Reading a nanobody interface, one substitution at a time

Our target is a DUF4240 domain-containing protein from Sebaldella, or possibly one domain of it: MKRQSWTEFRKNIEKVIKEFGLSDKLKSVNITQIENIDRKFMQSFVEGGKQSAKFYGWIWEYLKDEISWGKHSPDYKKTSEIIRYTAGSTDEDLYIIFTQTYREKEKFWYYEGRTDAMITVIEETPGIDEFYIFDKKFTWLLGQNHHDVIFATGNEKTERLKKGFEIYG

Our starting nanobody, numbered sequentially like the target rather than by an antibody scheme: QVKLEESGGGLVQAGRSLRLSCAASEHLSNMQIMGWFRQAPGKERESVAVILIAIDFTSYADSVKGRFTISRDNAKKTLYLQMNSLKPEDTAVYYCAARRATGSGGRSWGQGTQVTVSS

A model of the two together, with the target as the first chain:
């Protein structure tokens, strides 16, 4: 594994974490674990792993298993409510990948913590245009692509996403 | 698994148009994602256009945006790719792909149709 210098995007995430007092609720994943988590994420959720999600496509085009998709009008606050409802009110520690797609092509920034802190970072950090939230056992995934399409997989989360859009969409 | 059959490829002059068809063996509402992919000689297969069936959302590769349009006819179980203002760089074998909304099957692919754009 190689240490990466922080980009402006990464620095913005850390600034929001500090400004909103989220350090106890959301932190970057230990660098020694990133490769293992990335491998398990791709194996669990992406059809054919990294090989299928080639440079000329997006991993959300290759998600495997049953998927729920949703899109609302561009309304930032609806996204937060839908994500909160779908992930559930829980003290469970989760993983999240933050990305700024075209500006930092193929750079994934791995964090871990609580859903409420993840939502605050999504709301307040400039440049986050795609993210993937998933449990530490790699059984479900909830994300948003850079076209503002929200998606979920994992039986419970697929149904919760549908209901979230019925309530908030 | 769903069976997919492409048609409509051929040789066409640059600047002209071509419409590809992909006939599916079952209702398109059974799919969660469908799309068109292409592979040029010596290159890797790449996404051209995709449609998320349940929400009728379409996405295009930057290289074709504004020139190509993905669409469908549910009654005919057919996905289309309208290709306008064709360029020699669009020369490739075009594949239709789909994945069912439910079940454990993976992505199904058609056999491909050749599109050749002459200058």
């Amino acid at each position: 594994m190689k240490r990466q210098s922080w980009t402006e995007f990464r620095k913005n995430i850390e600034k929001v974490i500090k400004e909103f007092g989220l350090s106890d609720k959301l932190k970057s994943v230990n660098i020694t674990q990133i490769e293992n988590i990335d491998r398990k994420f791709m194996q669990s959720f992406v059809e054919g792993g990294k090989q299928s999600a080639k440079f000329y496509g997006w991993i959300w085009e290759y998600l495997k298993d049953e998927i729920s998709w949703g899109k609302h009008s561009p309304d930032y606050k609806k996204t937060s409510e839908i994500i909160r409802y779908t992930a559930g009110s829980t003290d469970e520690d989760l993983y999240i990948i933050f990305t700024q797609t075209y500006r930092e092509k193929e750079k994934f920034w791995y964090y871990e913590g609580r859903t409420d802190a993840m939502i605050t970072v999504i709301e307040e950090t400039p440049g986050i245009d795609e993210f993937y939230i998933f449990d530490k056992k790699f059984t479900w995934l909830l994300g948003q692509n850079h076209h503002d399409v929200i998606f979920a997989t994992g039986n419970e989360k697929t149904e919760r996403l549908k209901k979230g859009f019925e309530i908030y969409g | 698994q769903v069976k997919l059959e492409e048609s409509g490829g051929g040789l066409v002059q640059a600047g002209r148009s071509l419409r590809l068809s992909c006939a599916a063996s079952e209702h398109l509402s059974n799919m969660q994602i469908m799309g068109w992919f292409r592979q040029a000689p010596g290159k890797e297969r790449e996404s051209v256009a995709v449609i998320l069936i349940a929400i009728d959302f379409t996405s295009y590769a930057d290289s074709v945006k504004g020139r190509f349009t993905i669409s469908r006819d549910n009654a005919k179980k057919t996905l289309y790719l309208q290709m306008n203002s064709l360029k020699p760089e669009d020369t490739a074998v075009y594949y239709c792909a789909a994945r069912r909304a439910t079940g454990s099957g993976g992505r199904s692919w058609g056999q491909g149709t050749q599109v050749t754009v002459s200058s």

Every structure and outcome here is a computed prediction, not a measurement.

We begin with R107Y in the binder's CDR3, and the predicted outcome against the starting design is a gain. The arginine forms a salt bridge and a main-chain hydrogen bond with target E47. Tyrosine gives these up, but still hydrogen-bonds to the backbone of target E61 and rests against target Y62. Perhaps an aromatic neighbour suits Y62 enough to outweigh the lost charge pair. This variant becomes the incumbent, our best design so far.

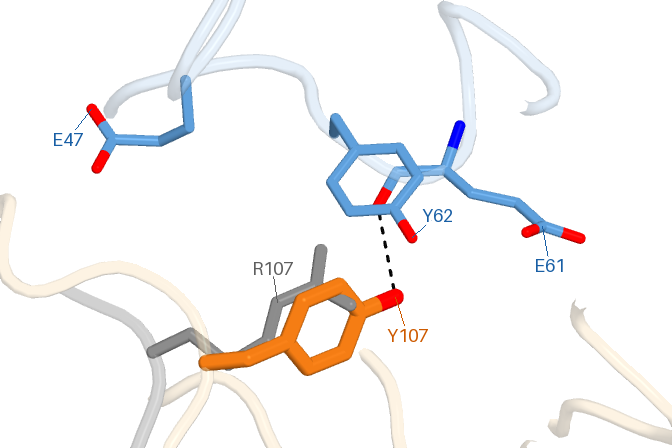
R107Y beside target E47, E61 and Y62, with the old side chain in gray, the new one in orange and the target's residues in blue. Throughout, dashed lines are the polar contacts of just the one model drawn; the text counts only contacts that most of the models share.

With L52T, in CDR2, the interface is likely far worse than the incumbent's. Leucine lies against W69 and V149, hydrophobic residues on the target's strands. Threonine is shorter and more polar, so it may cover them poorly, though the variant has no reliable pose to inspect. We keep leucine.

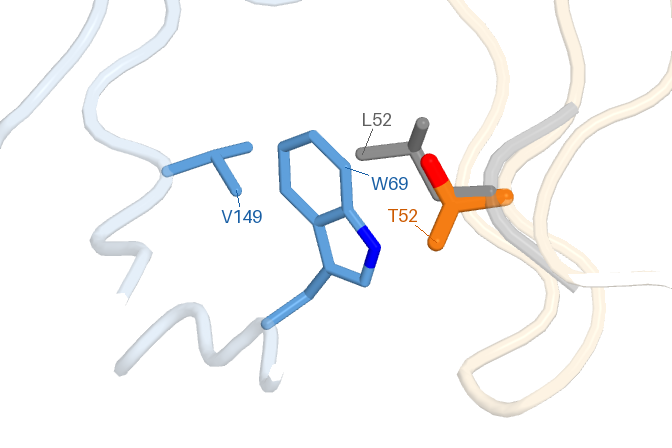
L52T, laid onto the earlier design's pose, with target W69 and V149.

Back in CDR3 we try R99K, and the predicted interaction benefits. Both side chains hydrogen-bond to the backbone of target L63, but lysine adds a salt bridge to target E47. Its compact charged tip plausibly fits better between these loop residues. The incumbent now carries K99 and Y107.

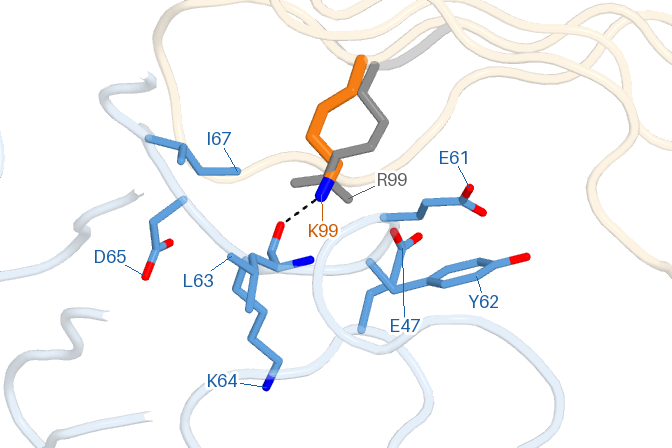
R99K among target residues including E47, Y62 and L63.

For T102A, also in CDR3, the computed verdict on binding is steady. Neither threonine nor alanine makes a lasting contact with the target, so there seems little to gain or lose. The incumbent stays.

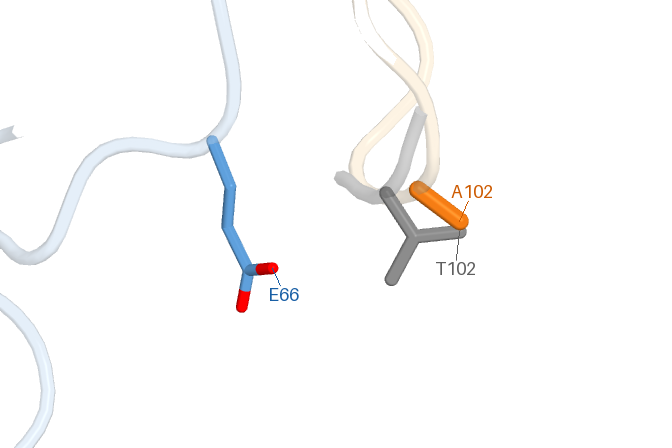
T102A with target E66.

In the I55P variant, changed in CDR2, the modelled association is much weaker than in the incumbent. Isoleucine covers target W69, G70 and V149, whereas proline reaches only the first two. Contacts elsewhere shift in both directions, with binder I33 leaving target W69. Proline also constrains the backbone, so it may be disturbing the loop as well as shortening its reach.

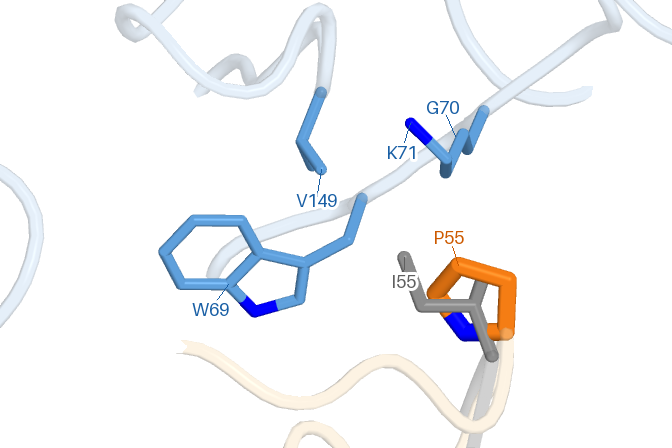
I55P with target W69, G70, K71 and V149.

At the same position, I55M gives a large predicted loss. Yet methionine keeps all of isoleucine's partners and adds target K71, so the contacts do not explain the result. One possibility is that the site prefers a stiff, branched shape to a flexible chain.

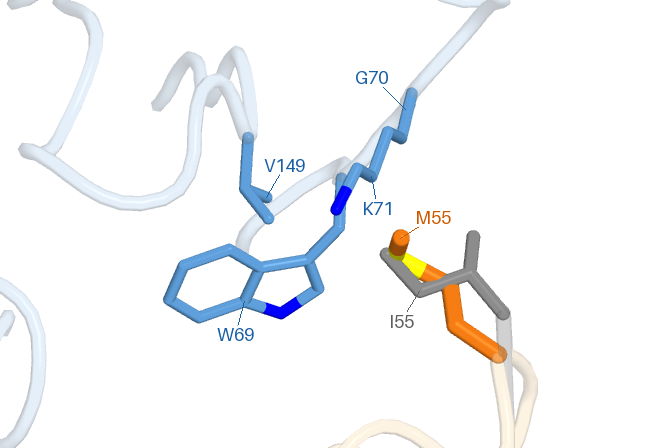
I55M with target W69, G70, K71 and V149.

With I55T, the interface is likely far poorer than the incumbent's, and no dependable pose emerges. Threonine is branched like isoleucine, but smaller and polar. Taking these substitutions together, we can infer that the patch around target W69 and V149 wants both isoleucine's shape and its hydrophobicity. I55 stays.

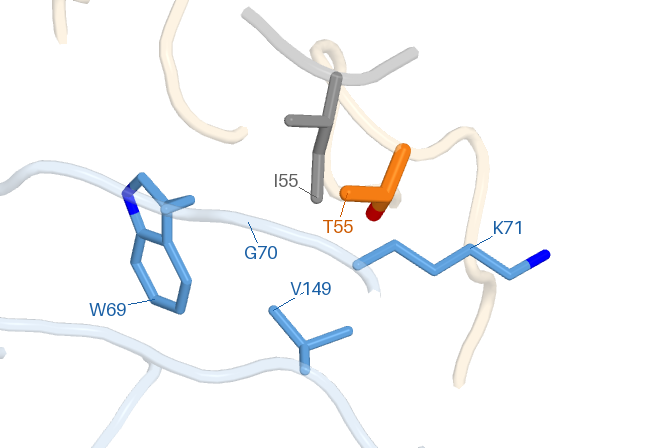
I55T with target W69, G70, K71 and V149.

Our next step is K99Y, and the predicted interaction suffers badly. The model cannot place this variant with confidence. Tyrosine has no positive charge to offer target E47, and its rigid ring may be unable to copy lysine's approach to the backbone of target L63.

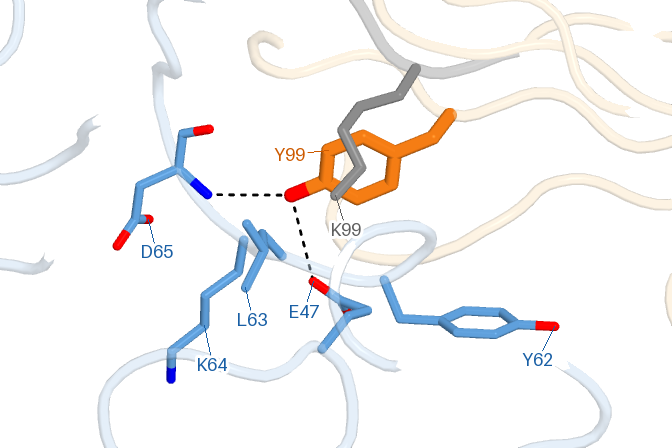
K99Y among target residues including E47, Y62 and L63.

For Y107F, the computed verdict is that binding worsens sharply. In the incumbent, Y107 hydrogen-bonds to the backbone of target E61 and, through its own main chain, to target E47. Phenylalanine touches both, and Y62 as well, but makes neither bond. Since the substitution removes only a hydroxyl, that group probably helps to anchor the residue.

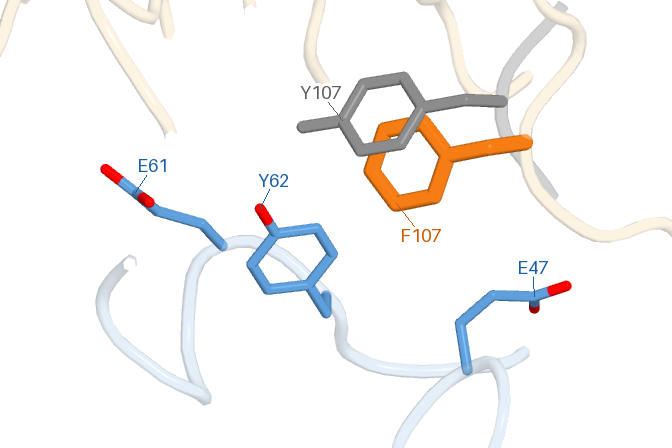
Y107F with target E47, E61 and Y62.

In the L52F variant, the modelled hold on the target is much weaker than the incumbent's. Phenylalanine keeps leucine's contact with target W69 and reaches W60 too. Meanwhile, binder Q32 trades its bonds to the target backbone for one to W69, and binder S59 loses its bond to target H147. The larger ring may be nudging its neighbours out of place, so leucine remains.

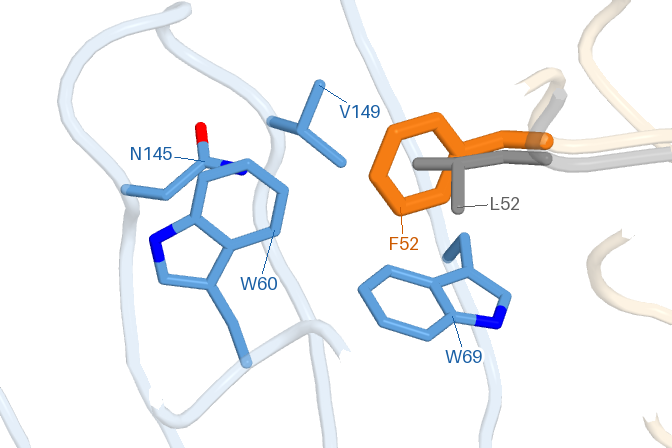
L52F with target W60, W69, N145 and V149.

Moving to CDR1, the predicted outcome for Q32K is a heavy loss. Glutamine hydrogen-bonds to the backbone of target D65 and I67, while lysine merely leans on I67. Binder I33 also loses touch with target W69. Acidic residues nearby might seem to invite lysine, but no salt bridge appears, and unlike an amide it cannot accept a hydrogen bond.

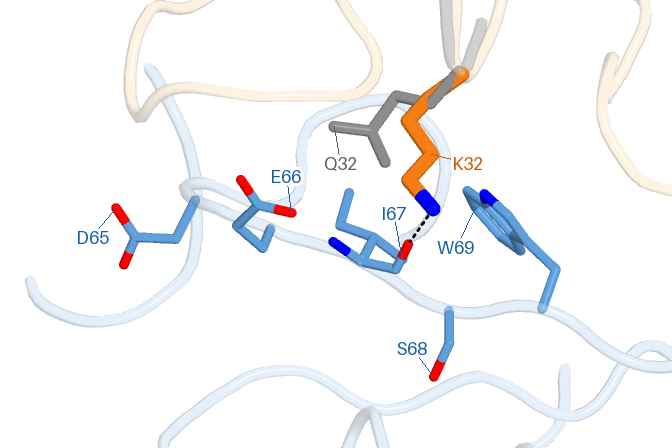
Q32K along the target stretch from D65 to W69.

With V50S, in CDR2, the interface is likely far worse than the incumbent's. Valine sits against E61 on a target helix, and with serine there is no trustworthy pose. A small polar side chain may leave a gap there, or support the binder's own loop less well.

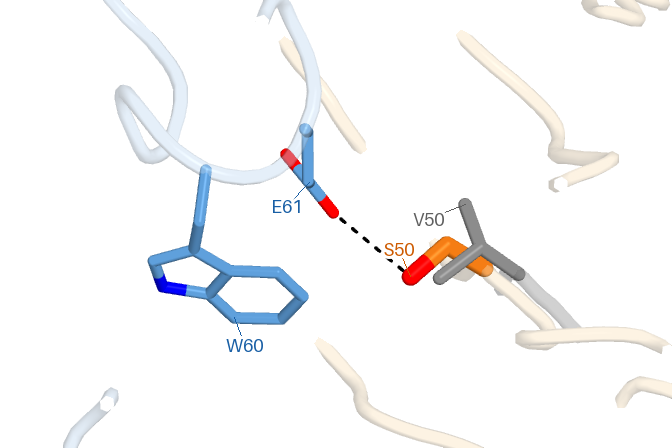
V50S with target W60 and E61.

Now we try Q32L, and the predicted interaction suffers greatly. Leucine touches target I67 and W69, but its side chain cannot make glutamine's hydrogen bonds. Binder I33 again leaves W69, and binder Y107 loses its bond to target E47. With neither charge nor hydrophobic bulk serving as a replacement, the amide seems to be what matters, and Q32 stays.

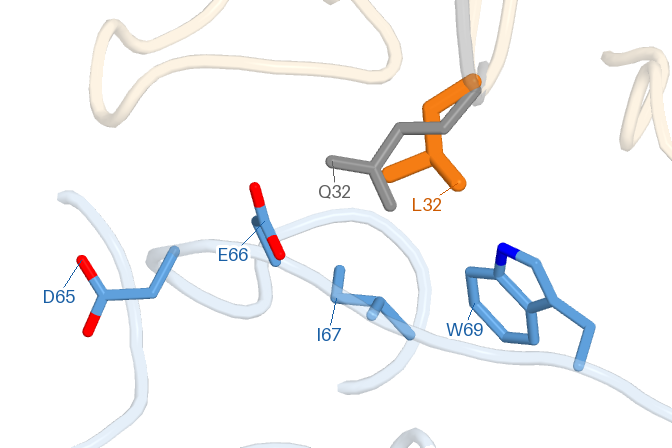
Q32L with target D65, E66, I67 and W69.

For G106K, in CDR3, the computed verdict is that binding worsens. Glycine only grazes target E47. Lysine makes fuller contact, but no salt bridge. The contacts offer no clear cause, although the loop may need glycine's backbone freedom.

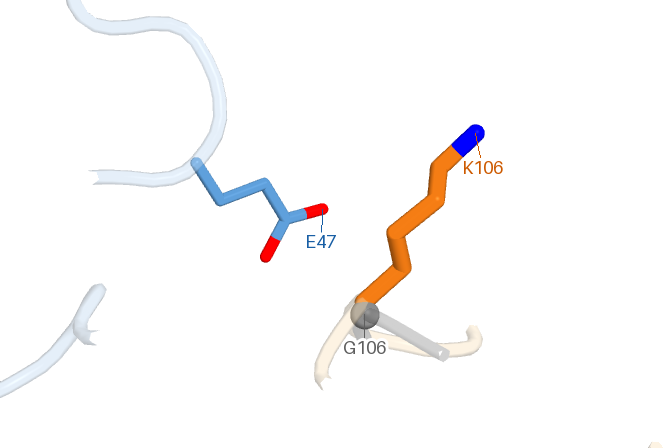
G106K with target E47.

In the K99I variant, the modelled association is far weaker than in the incumbent, and its pose is uncertain. Isoleucine's side chain can neither pair with target E47 nor bond to the backbone of L63. Arginine and lysine are accommodated here while tyrosine and isoleucine are not, which suggests a need for a long, positive hydrogen-bond donor.

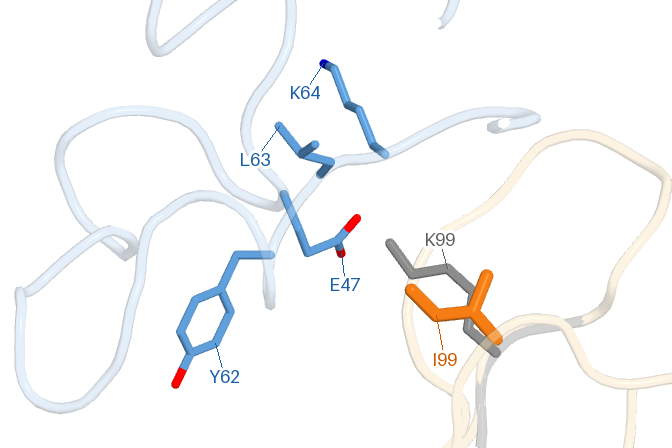
K99I with target E47, Y62, L63 and K64.

Turning to S59Y in CDR2, the predicted outcome against the incumbent is a gain. Serine touches and hydrogen-bonds to target H147. Tyrosine keeps the touch, extends to W60 and E61 on the target helix, and hydrogen-bonds to E61 instead. Elsewhere, binder V50 leaves E61, and binder Q32 swaps its bonds to the target backbone for one to W69. That swap also accompanies L52F, so the benefit more plausibly comes from the ring bridging helix and loop. Y59 joins the incumbent.

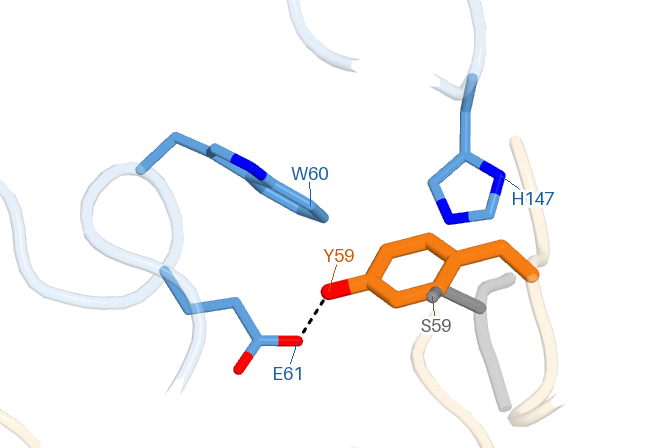
S59Y with target W60, E61 and H147.

With Y59F, the interface is likely worse than the new incumbent's. Phenylalanine still meets target W60 and H147 and adds V149, but it loses E61 entirely, and binder L52 slips off V149. Binder Q32 and Y107 recover earlier hydrogen bonds, which apparently do not compensate. As at position 107, the hydroxyl seems to earn its place, so we keep tyrosine.

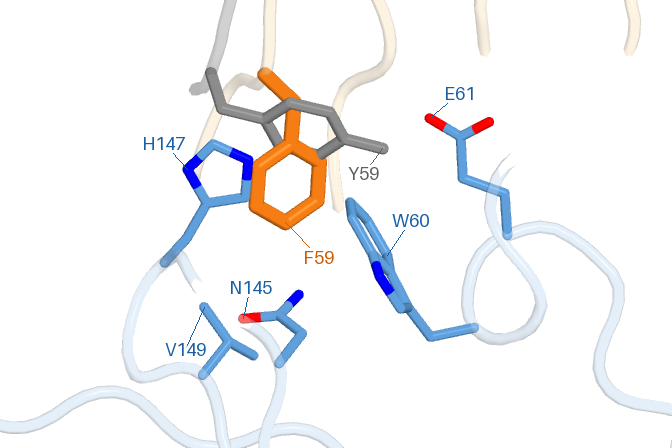
Y59F with target residues including W60, E61, H147 and V149.

Our best design overall therefore carries R107Y, R99K and S59Y. It is predicted to bind far better than the start, with a confidently modelled interface: QVKLEESGGGLVQAGRSLRLSCAASEHLSNMQIMGWFRQAPGKERESVAVILIAIDFTYYADSVKGRFTISRDNAKKTLYLQMNSLKPEDTAVYYCAAKRATGSGGYSWGQGTQVTVSS

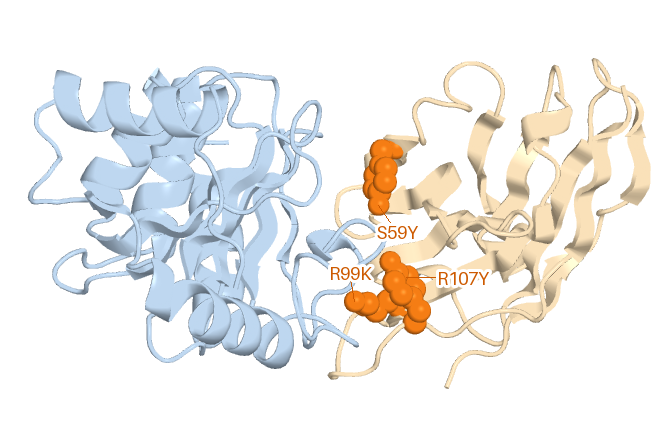
The whole final complex, with the target in pale blue, the binder in pale orange and the side chains that differ from the start as orange spheres.

So what does this target want? The predictions favor a closely fitted hydrophobic cover for its W69 and V149, with leucine at binder position 52 and isoleucine at 55. Binder I33 and F57, which no step varies, extend that cover, with F57 also reaching target K71 and H147.

Around target E61, they favor tyrosines at binder positions 59 and 107. Each lays a ring against a target aromatic, W60 or Y62, and each hydrogen-bonds to E61, as does the untested framework residue S47. At binder position 99 they favor lysine, which bonds to the backbone of target L63, although its salt bridge to E47 is not seen in the final model. At 32 they favor glutamine, whose amide ends up bonded to target W69. Valine at 50 and glycine at 106 are worth keeping, while position 102 appears indifferent to alanine.

The predictions argue against putting small polar residues at binder positions 50, 52 or 55, reshaping the side chains at 52 and 55, removing either tyrosine's hydroxyl, or dropping the charge at 99. They also discourage adding lysine just because an acidic residue is near. Against this target, touching more residues is no guarantee of better predicted binding, and shape and well-placed hydrogen bonds seem to count for more.